# Designing a Nanobody Against YoeB, One Swap at a Time

The target is YoeB, a bacterial endoribonuclease and the toxin half of a toxin-antitoxin pair. The binder is a nanobody, a single antibody domain that grips mainly with three loops, CDR1 to CDR3. Both chains are numbered sequentially from the first residue shown, not by an antibody scheme.

Target sequence: MNRTLTFTDTGWTDYLYWRHTDPATLRKVNRLIDEIRRHGNARGLGSPEPLRRNLSGWWSRRIDHEHRIVYRTDNDTVTVIAC

Starting nanobody: DVQLVESGGGLVQPGGSLRLSCAASGDISSISSIGWYRQAPGKQRELVATIILGRRKIYADSVKGRFTISRDNAKNTVYLQMNSLRPEDTAVYYCNAFTKDDYSTMYDYWGQGTLVTVSS

Predicted complex (target, then binder):
């Protein structure tokens, strides 16, 4: 029903880092991913912002005061490039 | 499915060394990280070391400089070299593999554990 979730190698490495080292941060990441799958680029939690310059077409949302998730959606997929 | 078989545990004196092995079989191409956790009596299971995507190594602070994780791709085997062992390293050591399929469904696989006892 929701968009399919895909990770770049960099995004997947970041996800696994949180999984092994900080489960609380991973839960926040998963909540944001769910929001992105459901609502797309611009709507939902984490103060979505479009990115510019070399990342034009990509978006970010705030995980916490130090970390952000970088992503893009199309009709069928969410791609996570970093978190 | 992934199967993990651990070996190499035993009794060793403080300051000694031990090498653990974890042989992986089955759907090995799906493995995203493989490494070691441990559980001491009365404590929660904790990360010891893991290799992410065959290249990024993560160590718990308590073992940095003493333990080294490595992988033999030809044998699909991950090693934990444990040097300068201390009594607080006494625990059951578990191999863990974390996988993701083509649909991003995620799974954990665990070995049965191998006991490491550090005692004089």
């Amino acid at each position: 029903m929701n968009r399919t979730l895909t990770f770049t190698d960099t995004g997947w490495t970041d996800y696994l880092y949180w999984r092994h080292t900080d489960p609380a941060t991973l839960r926040k990441v998963n909540r944001l991913i769910d929001e992105i799958r459901r609502h797309g680029n611009a709507r939902g939690l984490g103060s979505p912002e479009p990115l510019r310059r070399n990342l034009s077409g990509w978006w970010s949302r705030r995980i916490d005061h130090e970390h952000r998730i970088v992503y893009r959606t199309d009709n069928d997929t969410v791609t996570v490039i970093a978190c | 499915d992934v199967q993990l078989v651990e070996s190499g545990g035993g009794l060793v004196q403080p300051g000694g060394s031990l090498r653990l092995s974890c042989a992986a079989s089955g759907d090995i191409s799906s493995i995203s990280s493989i490494g070691w956790y441990r559980q001491a009596p009365g404590k929660q299971r904790e990360l010891v070391a893991t290799i992410i995507l065959g290249r990024r190594k993560i160590y718990a602070d308590s073992v940095k400089g003493r333990f080294t994780i490595s992988r033999d791709n030809a044998k699909n085997t991950v090693y934990l070299q444990m040097n300068s062992l201390r009594p607080e390293d006494t625990a059951v050591y578990y191999c863990n593999a974390f996988t993701k399929d083509d649909y991003s469904t995620m799974y954990d696989y665990w070995g049965q554990g191998t006991l490491v006892t550090v005692s004089s």

All structures and binding outcomes in this document are computational predictions, not laboratory measurements.

The starting design sat across a target strand (Leu5 to Phe7) and nearby helical residues (Asp9 to Thr21). CDR1 offered Ser32 to Trp12 and Ser33 to His20. In CDR2, Ile52 lay against Thr13, Leu16 and His20, while Leu53 met Trp12. CDR3 covered the most ground: Phe98 on Trp12, Leu16 and Arg19, Ser104 at Leu5, Met106 among Phe7, Trp12 and Tyr15, and Asp108 in a salt bridge with Arg19.

Each design below was compared with the reference, meaning the best design so far. The starting design was the first reference.

## 1. S104V and D108Y

The modeled complex suggested that S104V and D108Y, versus the reference, loosened binding to the target. In CDR3, Ser104 had hydrogen-bonded to the backbone of Leu5. Val104 touched Leu5 and Phe7 but lost that bond. Tyr108 kept a hydrogen bond to Arg19, but not the salt bridge. A likely reason is the loss of a charge opposite Arg19, though the two swaps were not separated. The reference stayed as it was.

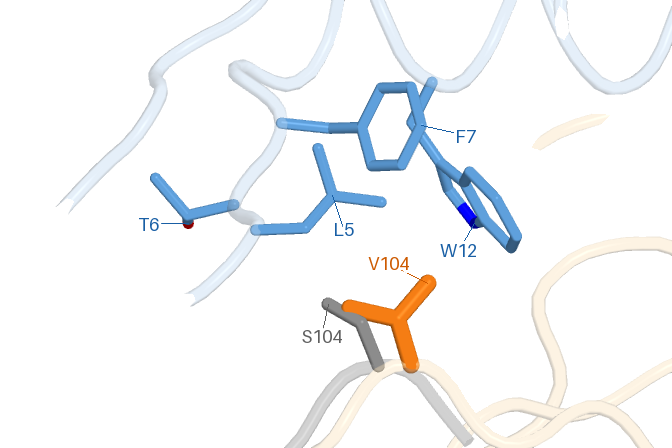
Close-up of S104V, with the old side chain gray, the new one orange, and the target's Leu5, Thr6, Phe7 and Trp12 blue. In every panel, a dashed line is a polar contact in that particular model; the text follows the consensus of the predictions, so the two can differ.

## 2. L53I and D108F

Together, L53I and D108F were expected to weaken the complex with the target by a large margin. In the reference, Leu53 of CDR2 rested on the target's Trp12, and Asp108 paired with Arg19. The model could not place this variant reliably, so there are no new contacts to read. Phenylalanine carries no charge to pair with Arg19, which may have contributed. The reference was kept.

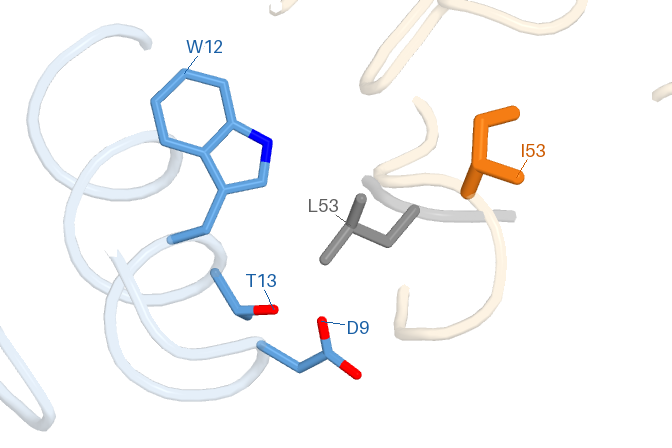
Close-up of L53I, with the target's Asp9, Trp12 and Thr13.

## 3. R56K and M106W

In this binder, R56K and M106W together were predicted to boost binding. In CDR2, Arg56 had leaned on the target's Tyr17, whereas Lys56 moved to Thr13. In CDR3, Met106 had nestled among Phe7, Trp12 and Tyr15, while Trp106 made only light contact with the last two. Nearby, the binder's Tyr103 picked up Leu5 and Thr6 as Ser104 lost its hydrogen bond. These mixed changes don't clearly explain the gain. Both swaps were carried into the new reference.

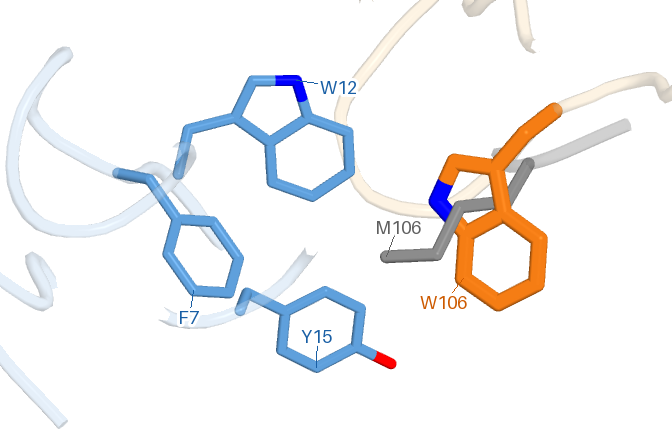
Close-up of M106W, with the target's Phe7, Trp12 and Tyr15.

## 4. F98V

Bearing the F98V substitution, the binder was predicted to bind the target more strongly. Phe98, in CDR3, had spread over Trp12, Leu16 and Arg19, but Val98 kept only Leu16. Elsewhere in the loop, Ser104 regained its hydrogen bond to the backbone of Leu5, while Tyr103 let go of the strand. Perhaps the smaller side chain let the rest of CDR3 settle better. F98V joined the reference.

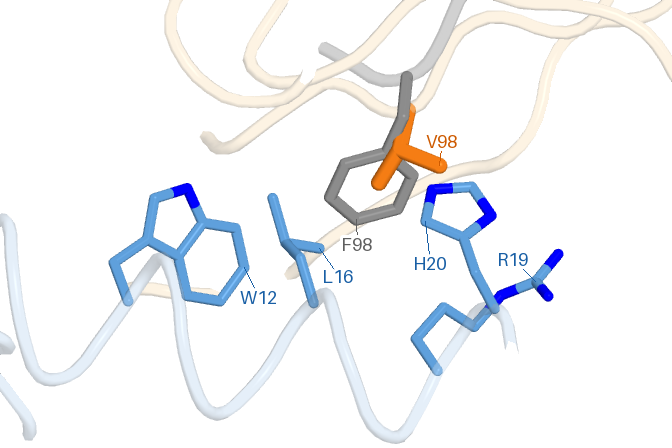
Close-up of F98V, with the target's Trp12, Leu16, Arg19 and His20.

## 5. R55I, S104Y and W106Q

The binder was altered by R55I, S104Y and W106Q, and its modeled grip on the target was thereby tightened. Residue 55, in CDR2, had no steady target contact before or after. Tyr104 reached much further than Ser104, covering Leu5, Thr6, Phe7 and Trp12 and hydrogen-bonding to the backbone of Phe7. Gln106 stayed against Trp12 and Tyr15, with hydrogen bonds to Tyr15 and Arg19. The larger aromatic surface at 104 plausibly helped, but the three swaps came together. All three entered the reference.

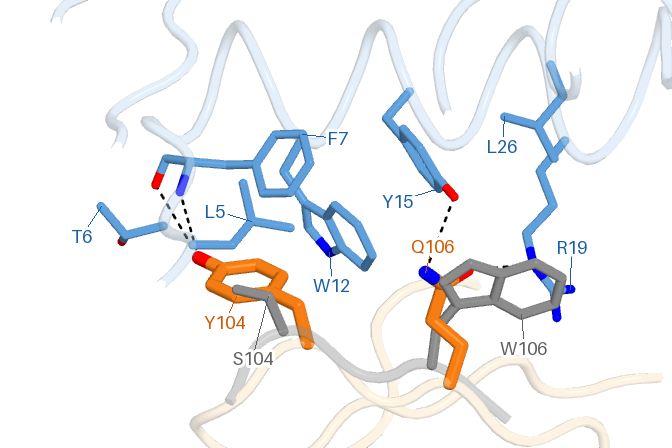
Close-up of S104Y and W106Q, with target residues including Leu5, Phe7, Trp12, Tyr15 and Arg19.

## 6. I52K

As far as binding the target goes, I52K was computed to be strongly detrimental. Ile52, in CDR2, had sat against the target's Thr13 and Leu16. With lysine there, the model found no dependable placement. Putting a positive charge where a greasy side chain had met Leu16 is a probable cause. The reference did not change.

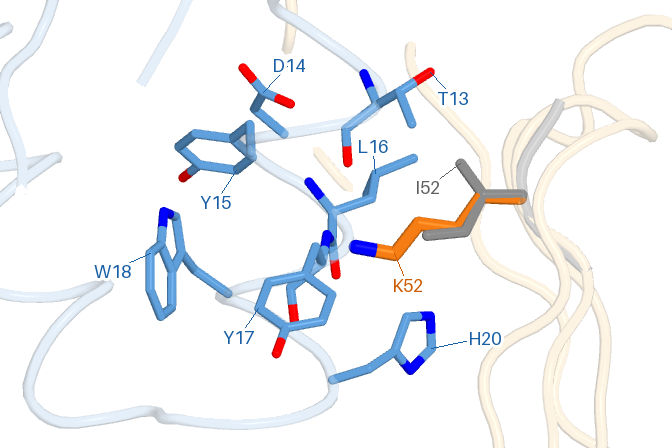
Close-up of I52K, laid onto the earlier design's pose, with target residues including Thr13, Leu16 and His20.

## 7. L53R and Q106M

The modeled complex suggested that L53R and Q106M, versus the reference, loosened binding to the target. On paper Arg53 looked attractive: it stayed on Asp9 and Trp12, and added a salt bridge to Asp9 and a hydrogen bond to Thr13. Met106, however, packed against Trp12, Tyr15 and Arg19 without the hydrogen bonds Gln106 had made. Losing that polar pairing may have outweighed the gains at 53. The reference stood.

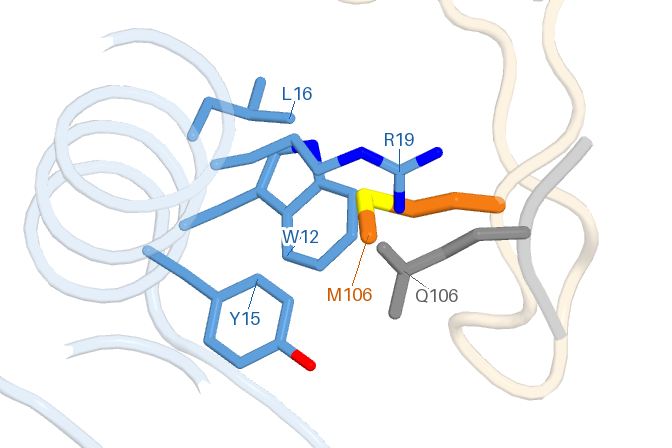
Close-up of Q106M, with the target's Trp12, Tyr15, Leu16 and Arg19.

## 8. N96Q and Y104E

Together, N96Q and Y104E were expected to weaken the complex with the target. Asn96, in CDR3, had only brushed His20, and Gln96 did little more, grazing Arg19 as well. Glu104 held on to Leu5 and Thr6 but gave up Phe7, Trp12 and the hydrogen bond to the Phe7 backbone. Glutamate has no aromatic ring to lay against those residues, a plausible reason for the drop. The reference was retained.

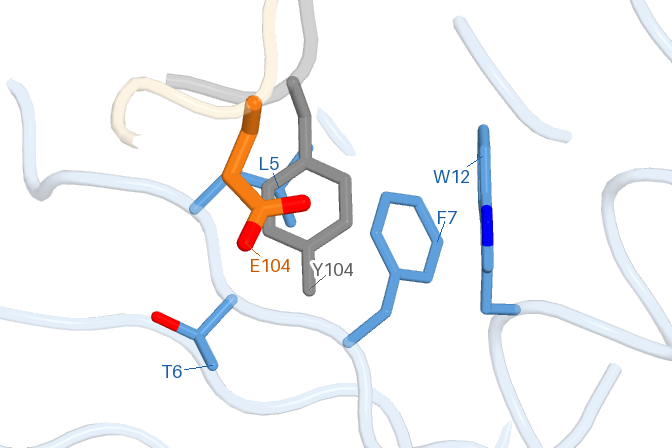
Close-up of Y104E, with the target's Leu5, Thr6, Phe7 and Trp12.

## 9. S32R, L53M and Y104F

In this binder, S32R, L53M and Y104F together were predicted to reduce binding sharply. Arg32, in CDR1, still touched Trp12 but lost the hydrogen bond Ser32 had made to it. Met53 kept Asp9 and Trp12 and added Thr13. Phe104 remained on Thr6, Phe7 and Trp12, yet without tyrosine's hydroxyl it lost the hydrogen bond to the Phe7 backbone. Those two lost bonds may account for part of the fall. The reference held.

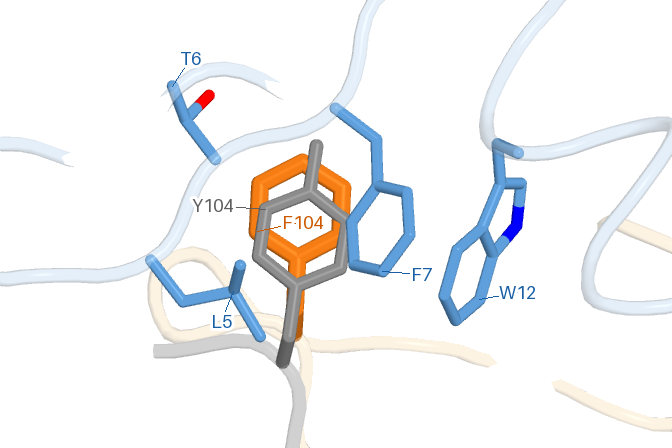
Close-up of Y104F, with the target's Leu5, Thr6, Phe7 and Trp12.

## 10. I52F, L53V and Q106K

Bearing I52F, L53V and Q106K, the binder was predicted to bind the target much less strongly. Phe52 met the same Thr13 and Leu16 as Ile52. Val53 lost steady contact with Asp9 and Trp12. Lys106 stayed near Trp12, Tyr15 and Arg19 but lost both hydrogen bonds. A positive lysine beside the positive Arg19 is one likely problem among the three swaps. The reference was unchanged.

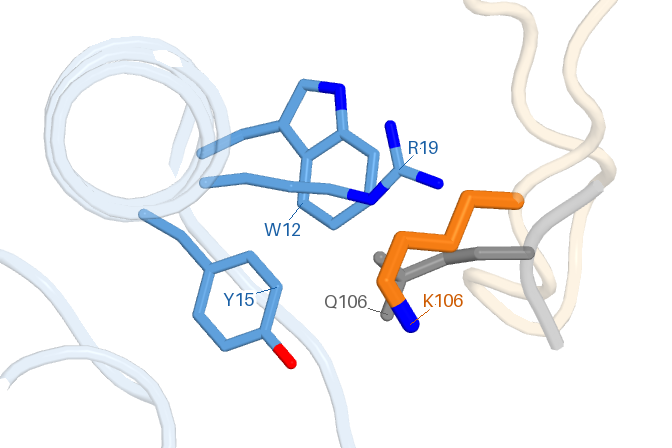
Close-up of Q106K, with the target's Trp12, Tyr15 and Arg19.

## 11. L53T, V98F and Y104S

The binder was altered by L53T, V98F and Y104S, and its modeled grip on the target was thereby greatly loosened. Thr53 only grazed Trp12 and Thr13. Phe98 recovered Trp12 and Leu16 alongside Arg19. Ser104 hydrogen-bonded to the backbone of Leu5, but the broad tyrosine contact was gone. The smaller side chains at 53 and 104 probably left too little surface in place. The reference remained.

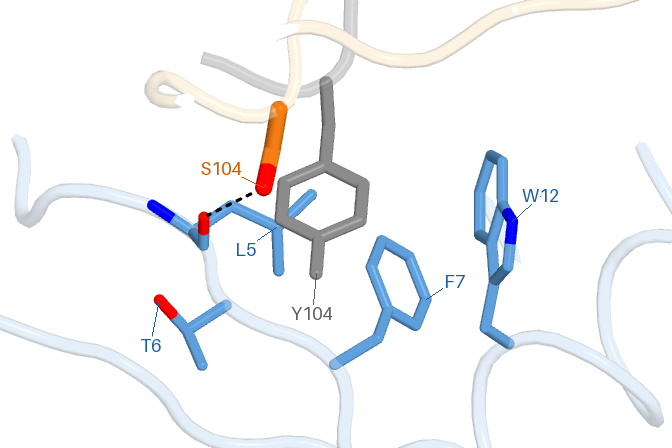
Close-up of Y104S, with the target's Leu5, Thr6, Phe7 and Trp12.

## 12. N96Y, K100F and Y104M

As far as binding the target goes, N96Y, K100F and Y104M together were computed to be strongly detrimental. In the reference, these CDR3 positions lightly touched His20 (Asn96), lay on Trp12 (Lys100) and covered the strand (Tyr104). The variant had no trustworthy pose, so its contacts can't explain the result or divide the blame. The reference carried on.

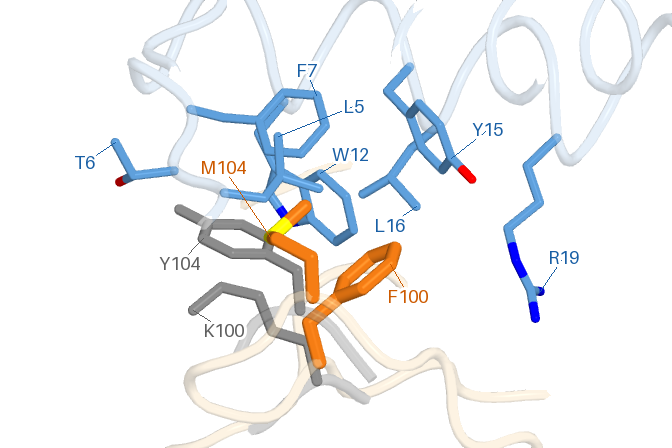
Close-up of Y104M and K100F, laid onto the earlier design's pose, with target residues including Leu5, Phe7, Trp12 and Arg19.

## 13. Y104H and D108Q

The modeled complex suggested that Y104H and D108Q, versus the reference, loosened binding to the target. His104 kept Leu5 and Thr6 but lost Phe7, Trp12 and the backbone hydrogen bond. Gln108 merely skimmed Arg19. Glutamine is neutral, so it could not replace aspartate's salt bridge, a likely part of the loss. The reference was not replaced.

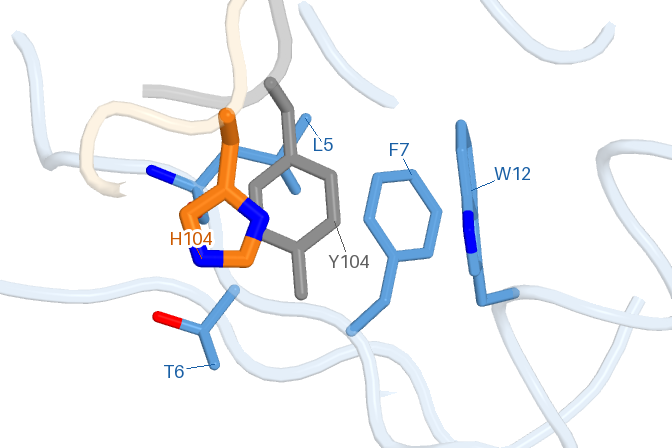
Close-up of Y104H, with the target's Leu5, Thr6, Phe7 and Trp12.

## 14. L53Y and N96S

Together, L53Y and N96S were expected to weaken the complex with the target severely. Tyr53 touched the same Asp9 and Trp12 as Leu53, while Ser96 lost the faint contact with His20. Lys56 also came away from Thr13, and Tyr104 from Leu5. Tyrosine's extra bulk may have disturbed these neighbors, though the contacts alone hardly explain so large a drop. The reference stayed put.

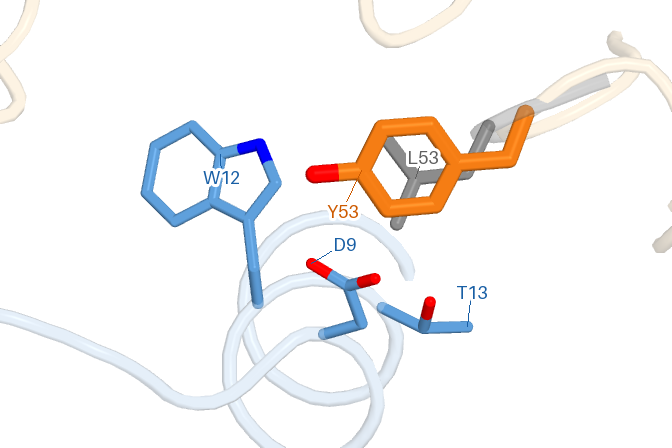
Close-up of L53Y, with the target's Asp9, Trp12 and Thr13.

## 15. Y104R

In this binder, Y104R was predicted to reduce binding. As the only swap, it tested position 104 directly. Tyr104's contacts with Thr6, Phe7 and Trp12 disappeared, as did its hydrogen bond to the Phe7 backbone, leaving Arg104 just grazing Leu5. Arginine's charged chain is probably a poor stand-in for an aromatic ring here. The reference kept its tyrosine.

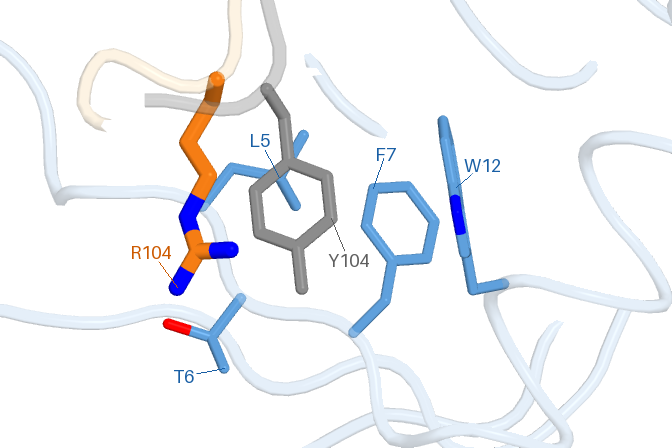
Close-up of Y104R, with the target's Leu5, Thr6, Phe7 and Trp12.

## 16. L53D and D108L

Bearing L53D and D108L, the binder was predicted to bind the target far less strongly. Asp53 gained a hydrogen bond to Thr13 but left Asp9 and Trp12. Leu108 barely met Arg19, and the salt bridge was gone. Both changes look unfavorable on charge: one put a negative group near the negative Asp9, and the other removed Arg19's partner. The reference was kept.

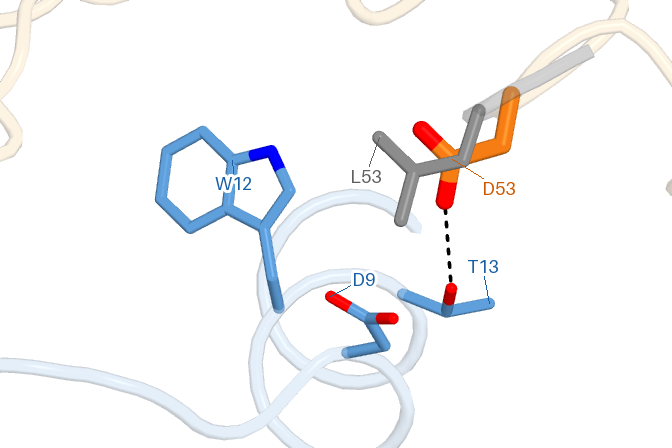
Close-up of L53D, with the target's Asp9, Trp12 and Thr13.

## 17. V98F

The binder was altered by V98F alone, and its modeled grip on the target was thereby loosened. This restored the starting design's residue in the newer setting. Phe98 touched Trp12 and Leu16 as well as Arg19, more than Val98 did, so the contacts don't explain the loss. Valine stayed in the reference.

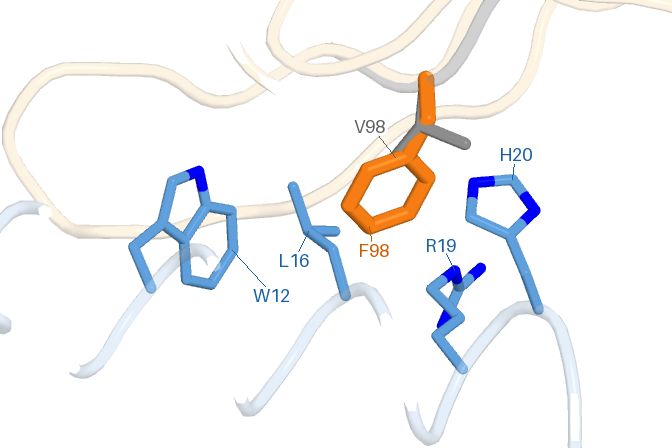
Close-up of V98F, with the target's Trp12, Leu16, Arg19 and His20.

## The best design

The overall best was the reference set by the fifth design. It differs from the start by R55I, R56K, F98V, S104Y and M106Q, and was predicted to bind far more strongly than the starting design.

Final nanobody: DVQLVESGGGLVQPGGSLRLSCAASGDISSISSIGWYRQAPGKQRELVATIILGIKKIYADSVKGRFTISRDNAKNTVYLQMNSLRPEDTAVYYCNAVTKDDYYTQYDYWGQGTLVTVSS

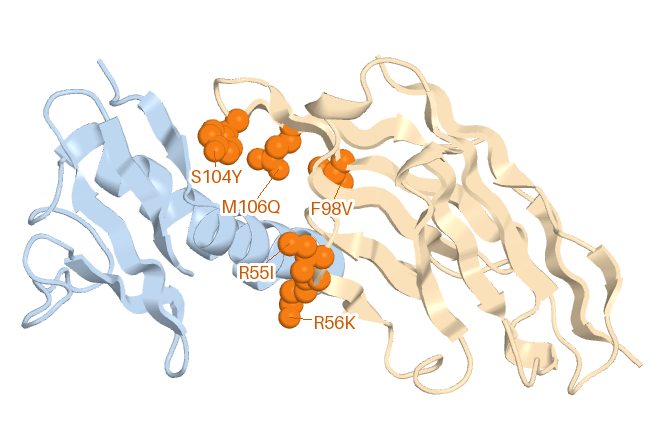
The whole final complex, with the target pale blue, the binder pale orange, and the side chains that differ from the start as orange spheres.

## What this target wants from a binder

The predictions favor a CDR3 that pairs aromatic surface with well-placed polar groups. Position 104 should be tyrosine, which covers Leu5 to Phe7 and Trp12 and hydrogen-bonds to the Phe7 backbone. Arginine did worse there on its own, and every other replacement for that tyrosine did worse in company. Position 98 favors valine over phenylalanine, a preference seen alone in both directions, even though phenylalanine touches more.

Position 106 seems to suit glutamine, which can hydrogen-bond to Tyr15 and Arg19, and position 108 an aspartate to pair with Arg19. Their replacements always came with other swaps, so this evidence is weaker.

In CDR2, position 52 needs a greasy side chain against Thr13 and Leu16. Lysine alone was predicted to be very harmful, and phenylalanine also fared badly, though in company. Leucine at 53, against Asp9 and Trp12, was never beaten, but no swap there was tested alone. Ser32, hydrogen-bonded to Trp12, also looks worth keeping.

The predictions advise against positive charge at 52 or 104, against losing the negative charge opposite Arg19, and against judging a swap by how much it touches.